Biochemist: The target is a phage head-tail adapter protein: MPSVKISDEILDEFKEYTKISHDTEDEHLLRVLNMSYENLETRFGAFDINSNLNGKNLVFARARYDYEDLLEFFNDNYQDDLLHFGFLTLRERDVNEK

The starting binder is a nanobody, numbered sequentially along its chain rather than by an antibody scheme: EVKLVESGGGLVQPGGSLRLSCAASGRTISNYALGWYRQTPGKQRDLVAGIFSGGGTLYGDSVKGRFTISRDNTKNTVYLQMNSLKPEDTAVYYCAALKFGDDRDTFDVYWGQGTQVTVSS

Backbone model:
């Protein structure tokens, strides 16, 4: 489970991001979002999806690729964005880890 | 294991230039993303510049247009060309190497020891 519970507001934002206008898949979309968020926190460490815009954008992108059955392309297509996020999170972890 | 050693720091007047080098040993850096960070006492390290294995670059807003990151894989070295230096650029500059592995959920990180840059009249 991710370190922060995904709110209904985040789910609504994701639906706007993916241009989904119905509520019939909300439970499935929430599951996909949680799996995406947990994956990124395993890779980069915990972050708060509500306050870390770069992290939120990556969670949404990965979740969209998963929802569209394109997940095998996510890492390659987002390699620069993932490494950029790594550069940013490295700053935070290095200071805190001593 | 990657060992990183920075050099080229020093004292320079405002408006001046310096070129930092970061020599890597232990492994080739061709498949690593490389970065320069800087830190002043009591603050977090800030990202200055990064260069990906494919050659793409990124820069912190405060240095964009003044600093240029580059790499020479044949010399196993990454560079930071710093032009139009300002007093606020004074910091210890650190080299970092990051690798995002094919099958790993995390990435490898290595740091250099740092080199002091002082911009003062």
């Amino acid at each position: 489970m991710p370190s922060v519970k995904i709110s209904d507001e985040i789910l609504d934002e994701f639906k706007e991001y993916t241009k989904i206008s119905h509520d019939t898949e909300d439970e499935h979309l929430l599951r996909v979002l949680n799996m995406s968020y947990e994956n990124l926190e395993t890779r980069f460490g915990a972050f708060d999806i509500n306050s870390n815009l770069n992290g939120k954008n990556l969670v949404f992108a990965r979740a969209r690729y998963d929802y569209e059955d394109l997940l095998e392309f996510f890492n390659d297509n987002y390699q620069d964005d993932l490494l950029h996020f790594g550069f940013l999170t490295l700053r935070e972890r290095d200071v805190n880890e001593k | 294991e990657v060992k990183l050693v920075e050099s080229g720091g020093g004292l320079v007047q405002p408006g001046g230039s310096l070129r930092l080098s970061c020599a890597a040993s232990g492994r080739t850096i061709s498949n690593y993303a490389l970065g320069w960070y800087r830190q002043t006492p009591g603050k977090q390290r800030d990202l200055v510049a990064g260069i990906f294995s494919g050659g793409g670059t990124l820069y912190g807003d405060s240095v964009k247009g003044r600093f240029t990151i580059s790499r020479d894989n044949t010399k196993n070295t990454v560079y930071l060309q710093m032009n139009s230096l300002k007093p606020e650029d004074t910091a210890v500059y650190y080299c970092a190497a990051l690798k995002f592995g094919d099958d790993r959920d995390t990435f490898d990180v290595y740091w250099g020891q740092g080199t002091q840059v002082t911009v003062s009249s």

What is the site like?

Structural biologist: It is mostly helical. Target F44, L82, L83, F87, L88 and L90 offer hydrophobic surface, among polar residues such as R43, N75, Q79, D80 and H84. All structures and outcomes here are computed, so better and poorer refer to predictions rather than measured affinities.

Biochemist: The first round is L58F, in CDR2. What happens?

Structural biologist: The modelled interface improves greatly. The starting nanobody cannot be placed reliably on the target, whereas the variant settles with F58 against target H84 and F87. An aromatic ring plausibly fits these two rings better than leucine does. This becomes the working design.

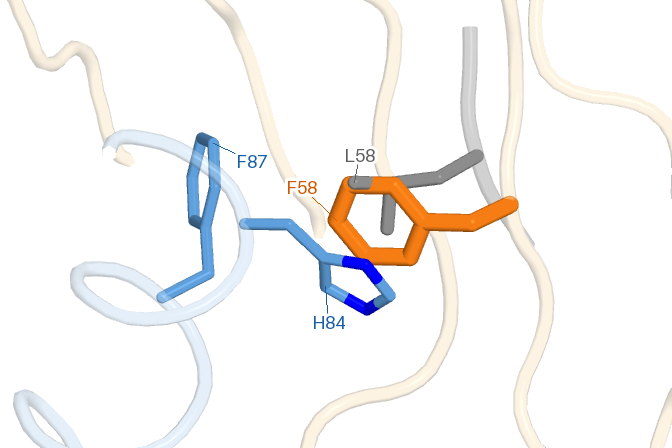
L58F beside target H84 and F87, with the old side chain gray, the new one orange and target residues blue. Throughout, dashed lines are the polar contacts of just the one model drawn; only those that persist from model to model count as bonds in the text.

Biochemist: What about A33R, in CDR1?

Structural biologist: Predicted affinity is far lower. A33 rests against target L83 and F87, and with arginine no dependable binding mode emerges. A long, charged side chain probably suits neither the space nor its oily lining. Alanine stays.

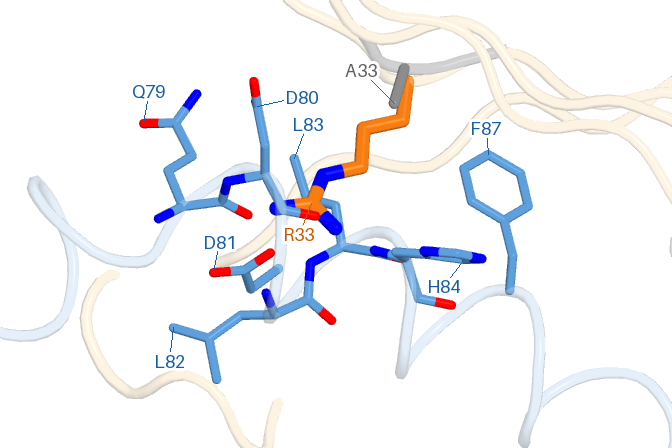
A33R laid onto the earlier design's pose, near target Q79, D80, L83, H84 and F87.

Biochemist: And F58V/R104K?

Structural biologist: That is a much poorer predicted binder, and it is dropped. V58 still meets target H84 but no longer reaches F87, although binder F52 picks up an F87 contact. In CDR3, K104 keeps the backbone hydrogen bond that R104 makes to target R43. I suspect the lost ring, but the swaps are not separated.

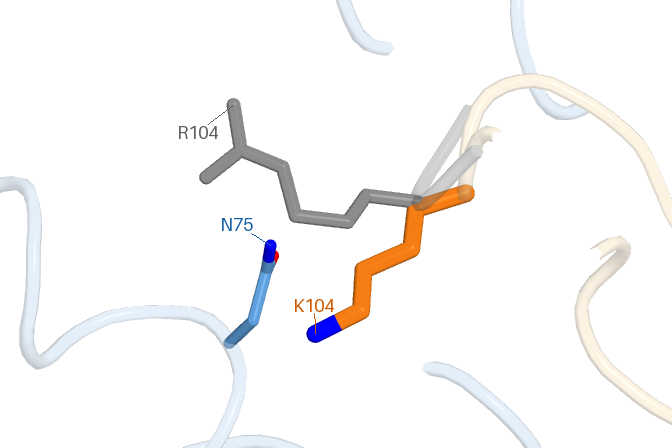
R104K with target N75.

Biochemist: How does G35L, in CDR1, fare?

Structural biologist: It is predicted to bind far more weakly. G35 only grazes target F87, and the leucine variant has no reliable placement. There may be too little room here for a large side chain, so glycine remains.

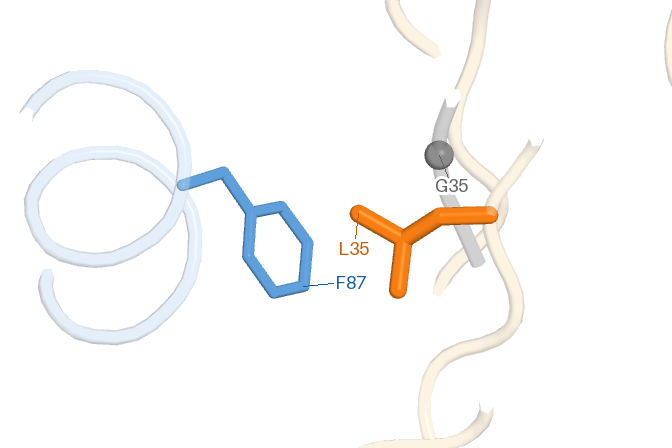
G35L with target F87.

Biochemist: And a polar residue there, G35Q?

Structural biologist: The modelled interface deteriorates sharply again. Glycine's light contact with target F87 gives way to an uncertain arrangement of the whole complex. With polar and hydrophobic replacements both rejected, size looks like the shared problem.

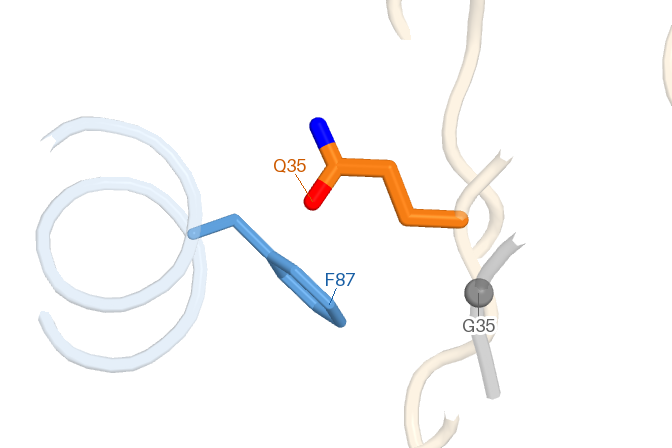
G35Q beside target F87.

Biochemist: What does L34H/G35M do?

Structural biologist: It is predicted to weaken binding greatly, and neither swap is kept. Both original residues skim target F87, while the variant cannot be positioned with confidence. Methionine fits the crowding explanation, though histidine could also disturb the nanobody's own packing.

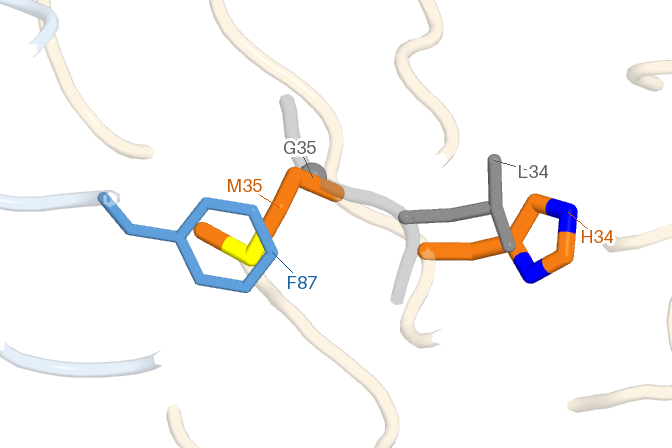
L34H/G35M with target F87.

Biochemist: Next is F52H/L98I, spanning CDR2 and CDR3.

Structural biologist: Predicted affinity is much lower. Binder F52 lies against target D80, L83 and H84, and binder L98 against target L83, G86, F87 and L90. The variant has no trustworthy binding mode. A more polar ring or a differently branched side chain could each spoil the fit, and both originals stay.

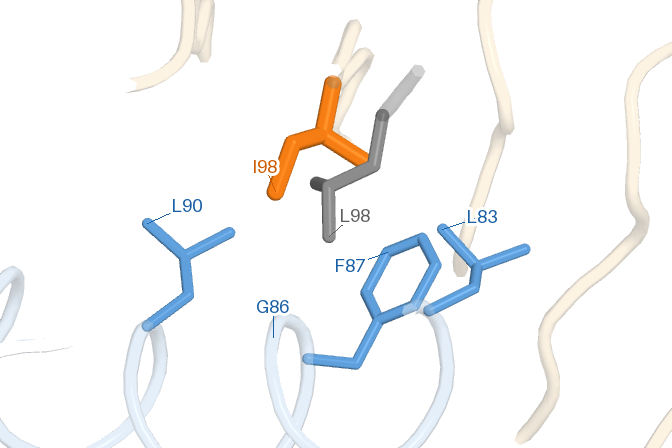
L98I among target L83, G86, F87 and L90.

Biochemist: What about Y110N, in CDR3?

Structural biologist: Predicted affinity is essentially unchanged. Neither tyrosine nor asparagine makes a lasting contact with the target, which probably explains the indifference. The working design keeps Y110.

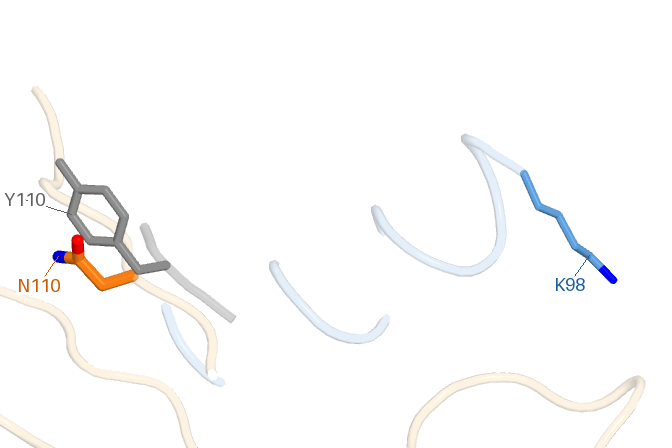
Y110N with target K98.

Biochemist: And L34Y/F107I?

Structural biologist: The modelled interface is about as good as before, so the pair is not adopted. Y34 brushes target F87 just as leucine does. In CDR3, F107 contacts target F44, L83 and G86, whereas I107 keeps only F44. A smaller hydrophobic residue seems tolerable there, at least alongside Y34.

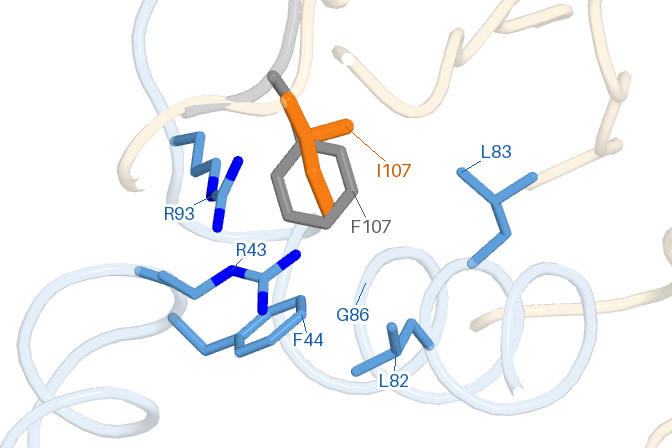
F107I near target F44, L82, L83 and G86.

Biochemist: How does L98W/D108T compare?

Structural biologist: It is a far poorer predicted binder and is set aside. Binder L98 sits in the patch around target F87 and L90, and binder D108 forms a salt bridge with target K98. The variant finds no convincing position. Tryptophan may be too bulky and threonine lacks the charge, so either could be responsible.

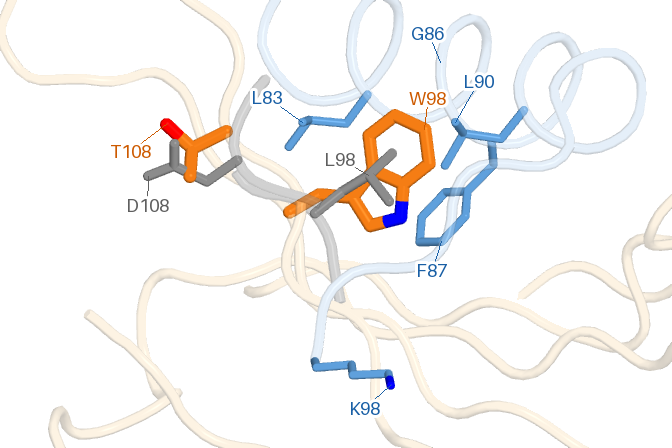
L98W/D108T with target L83, G86, F87, L90 and K98.

Biochemist: What happens with L34Y/F58A?

Structural biologist: Predicted binding is much weaker, and the working design stands. The complex becomes too uncertain to read contacts from. Alanine removes the ring that meets target H84 and F87, while L34 only skims F87. Since L34Y is tolerated in another pairing, F58A is the likelier cause.

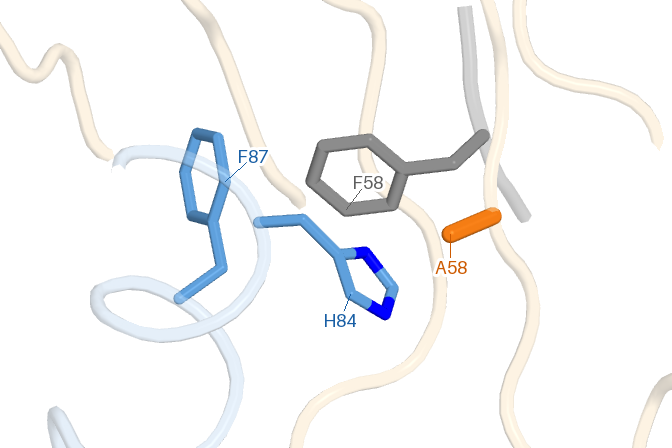
F58A beside target H84 and F87.

Biochemist: And G35K/D105E?

Structural biologist: The modelled interface deteriorates severely, so this pair is discarded. Beforehand, G35 grazes target F87 and D105, in CDR3, grazes target N39, T42 and R43. Afterwards the nanobody has no settled placement. Lysine's length would fit the pattern at 35, although this round cannot divide the blame.

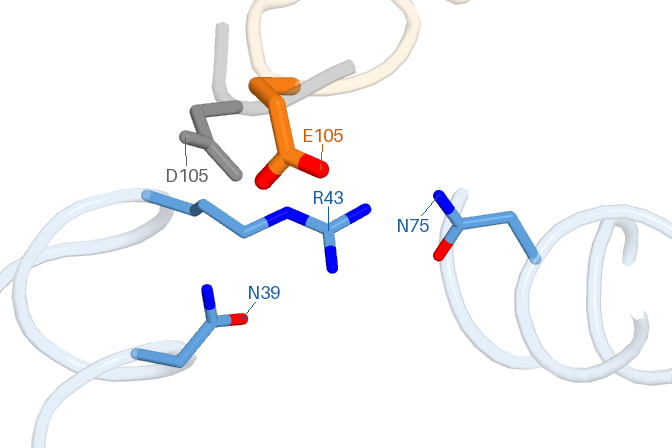
D105E with target N39, R43 and N75.

Biochemist: What of L34W/G35I?

Structural biologist: It is predicted to bind far more weakly and is not retained. Two residues in marginal contact with target F87 both grow, and no reliable complex results. Crowding is a reasonable guess, either against the target or within the nanobody.

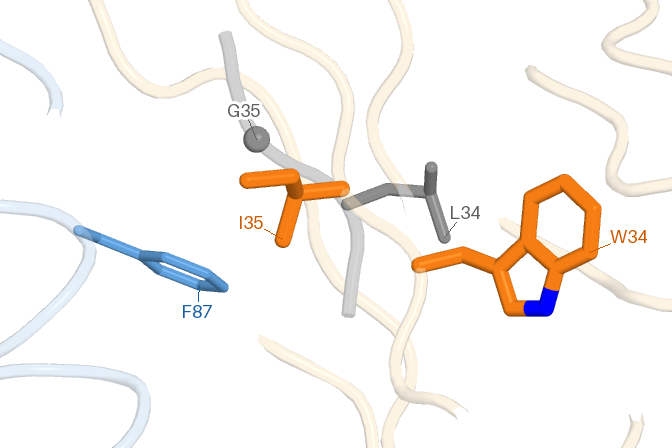
L34W/G35I with target F87.

Biochemist: How about F100L/D105E, both in CDR3?

Structural biologist: Predicted affinity is higher, and both swaps enter the working design. L100 keeps phenylalanine's contacts with target Q79, L82 and L83 and adds N75. E105 stays in slight contact with target N39 and R43 but leaves T42. Leucine may follow this helical surface better than a flat ring does, but neither swap can be credited alone.

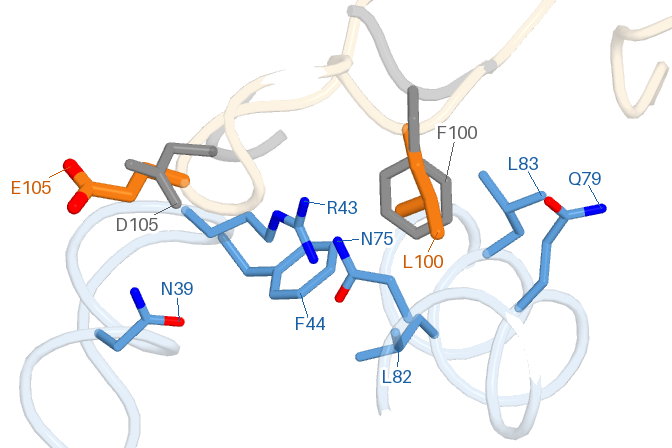
F100L/D105E with target N39, R43, N75, Q79, L82 and L83.

Biochemist: From there, what does F107Y/V109N do?

Structural biologist: It gives a poorer predicted binder, so F107 and V109 remain. Y107 keeps target F44 and G86 and gains a hydrogen bond to the backbone of L82, but loses L90. N109 still meets target L90, putting a polar amide where valine offers hydrocarbon. The new bond may not repay the poorer hydrophobic cover.

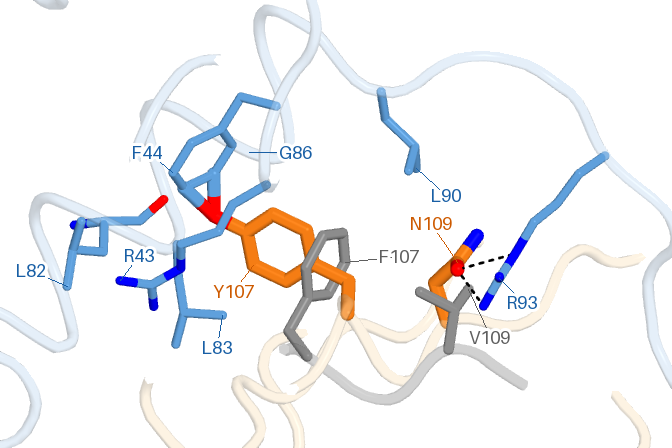
F107Y/V109N near target F44, L82, G86 and L90.

Biochemist: And G35D/E105D?

Structural biologist: Predicted affinity falls a long way, and neither swap carries forward. D35 presses on target F87, which glycine hardly reaches, while binder L47 loses its own F87 contact. D105 skims target N39 and R43 as glutamate does. A carboxylate against the hydrophobic ring seems the likelier problem, though reverting 105 may contribute.

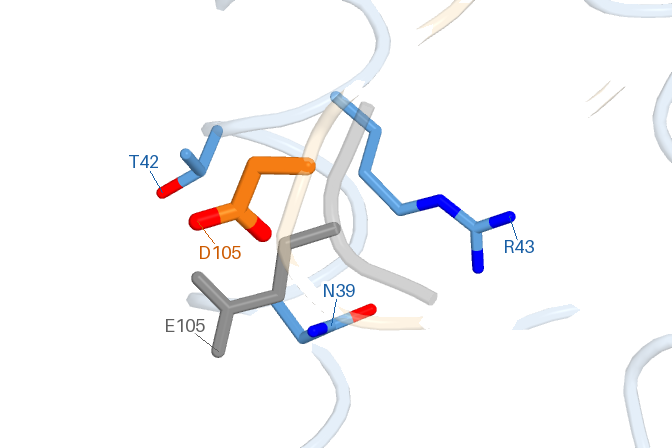
E105D with target N39, T42 and R43.

Biochemist: What about F52Y/S53E, in CDR2?

Structural biologist: The pair is predicted to weaken binding greatly and is rejected. Y52 lies against target D80 and H84 like phenylalanine, and E53 brushes target Q79 like serine, so the contacts do not explain the result. Repulsion between glutamate and target D80 is only a possibility.

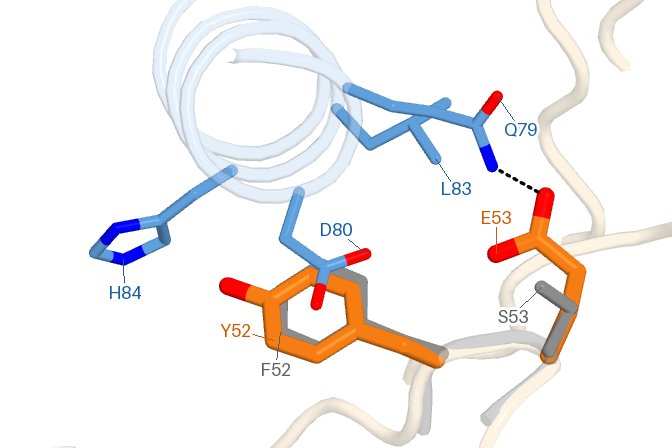
F52Y/S53E with target Q79, D80, L83 and H84.

Biochemist: And F52V by itself?

Structural biologist: The modelled interface deteriorates greatly, so F52 stays. Valine keeps target D80 but loses H84, and binder L47 comes off target F87. Binder S53 and the backbone of G54 gain hydrogen bonds to target D80, which apparently cannot replace the lost packing.

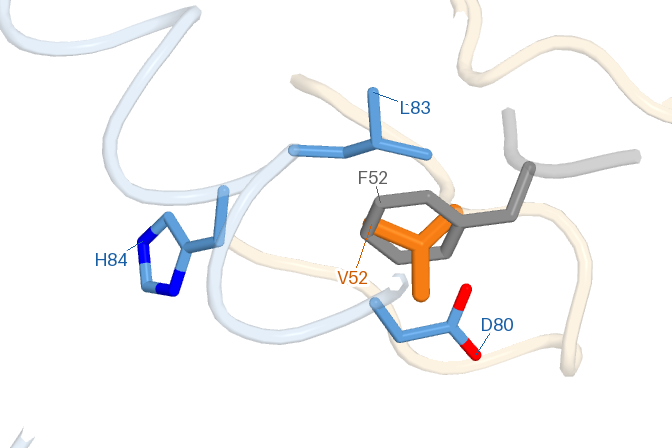
F52V beside target D80, L83 and H84.

Biochemist: What does G35A do?

Structural biologist: Predicted affinity holds about level, and the working design keeps glycine. Alanine turns a glancing contact with target F87 into real packing, without evident benefit. There appears to be room for a methyl group, though not for the larger side chains tried.

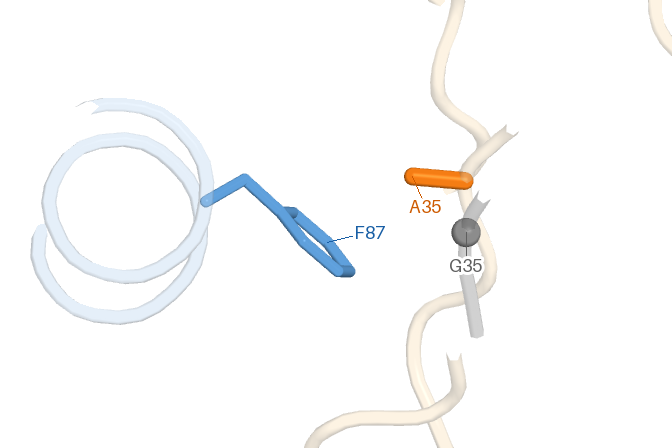
G35A with target F87.

Biochemist: Which design is best overall?

Structural biologist: The one carrying L58F/F100L/D105E. It is predicted to bind far more tightly than the start, with moderate confidence in the modelled interface. Its sequence is: EVKLVESGGGLVQPGGSLRLSCAASGRTISNYALGWYRQTPGKQRDLVAGIFSGGGTFYGDSVKGRFTISRDNTKNTVYLQMNSLKPEDTAVYYCAALKLGDDRETFDVYWGQGTQVTVSS

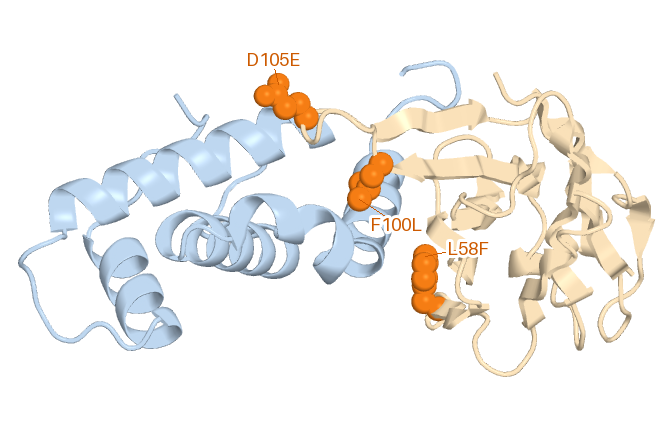
The whole final complex, with the target pale blue, the binder pale orange and the side chains from L58F/F100L/D105E as orange spheres.

Biochemist: So what does this target want from a binder?

Structural biologist: The predictions favor close, mostly hydrophobic cover of the target helix from Q79 to L90, especially around F87. In CDR2 they favor phenylalanine at both 58, against target H84 and F87, and 52, against target D80 and H84. Single swaps support each choice. In CDR1 they favor small residues: alanine at 33, and glycine or alanine at 35.

In CDR3, hydrophobic L98, F107 and V109 gather around target L90, L100 covers target N75, Q79, L82 and L83, and the backbone of R104 bonds to target R43. These preferences are less certain because they come from paired swaps. The framework also takes part, though it is never varied: binder Y37 and L47 meet target F87 and R91, binder W111 meets target L90, and binder Y37 and R45 hydrogen-bond to the target's backbone.

The predictions argue against bulk or charge at binder 33 and 35, against trading the rings at 52 and 58 for small side chains, and, more tentatively, against polar groups facing target L90. They also suggest that hydrophobic packing at this site should not be given up for an extra hydrogen bond.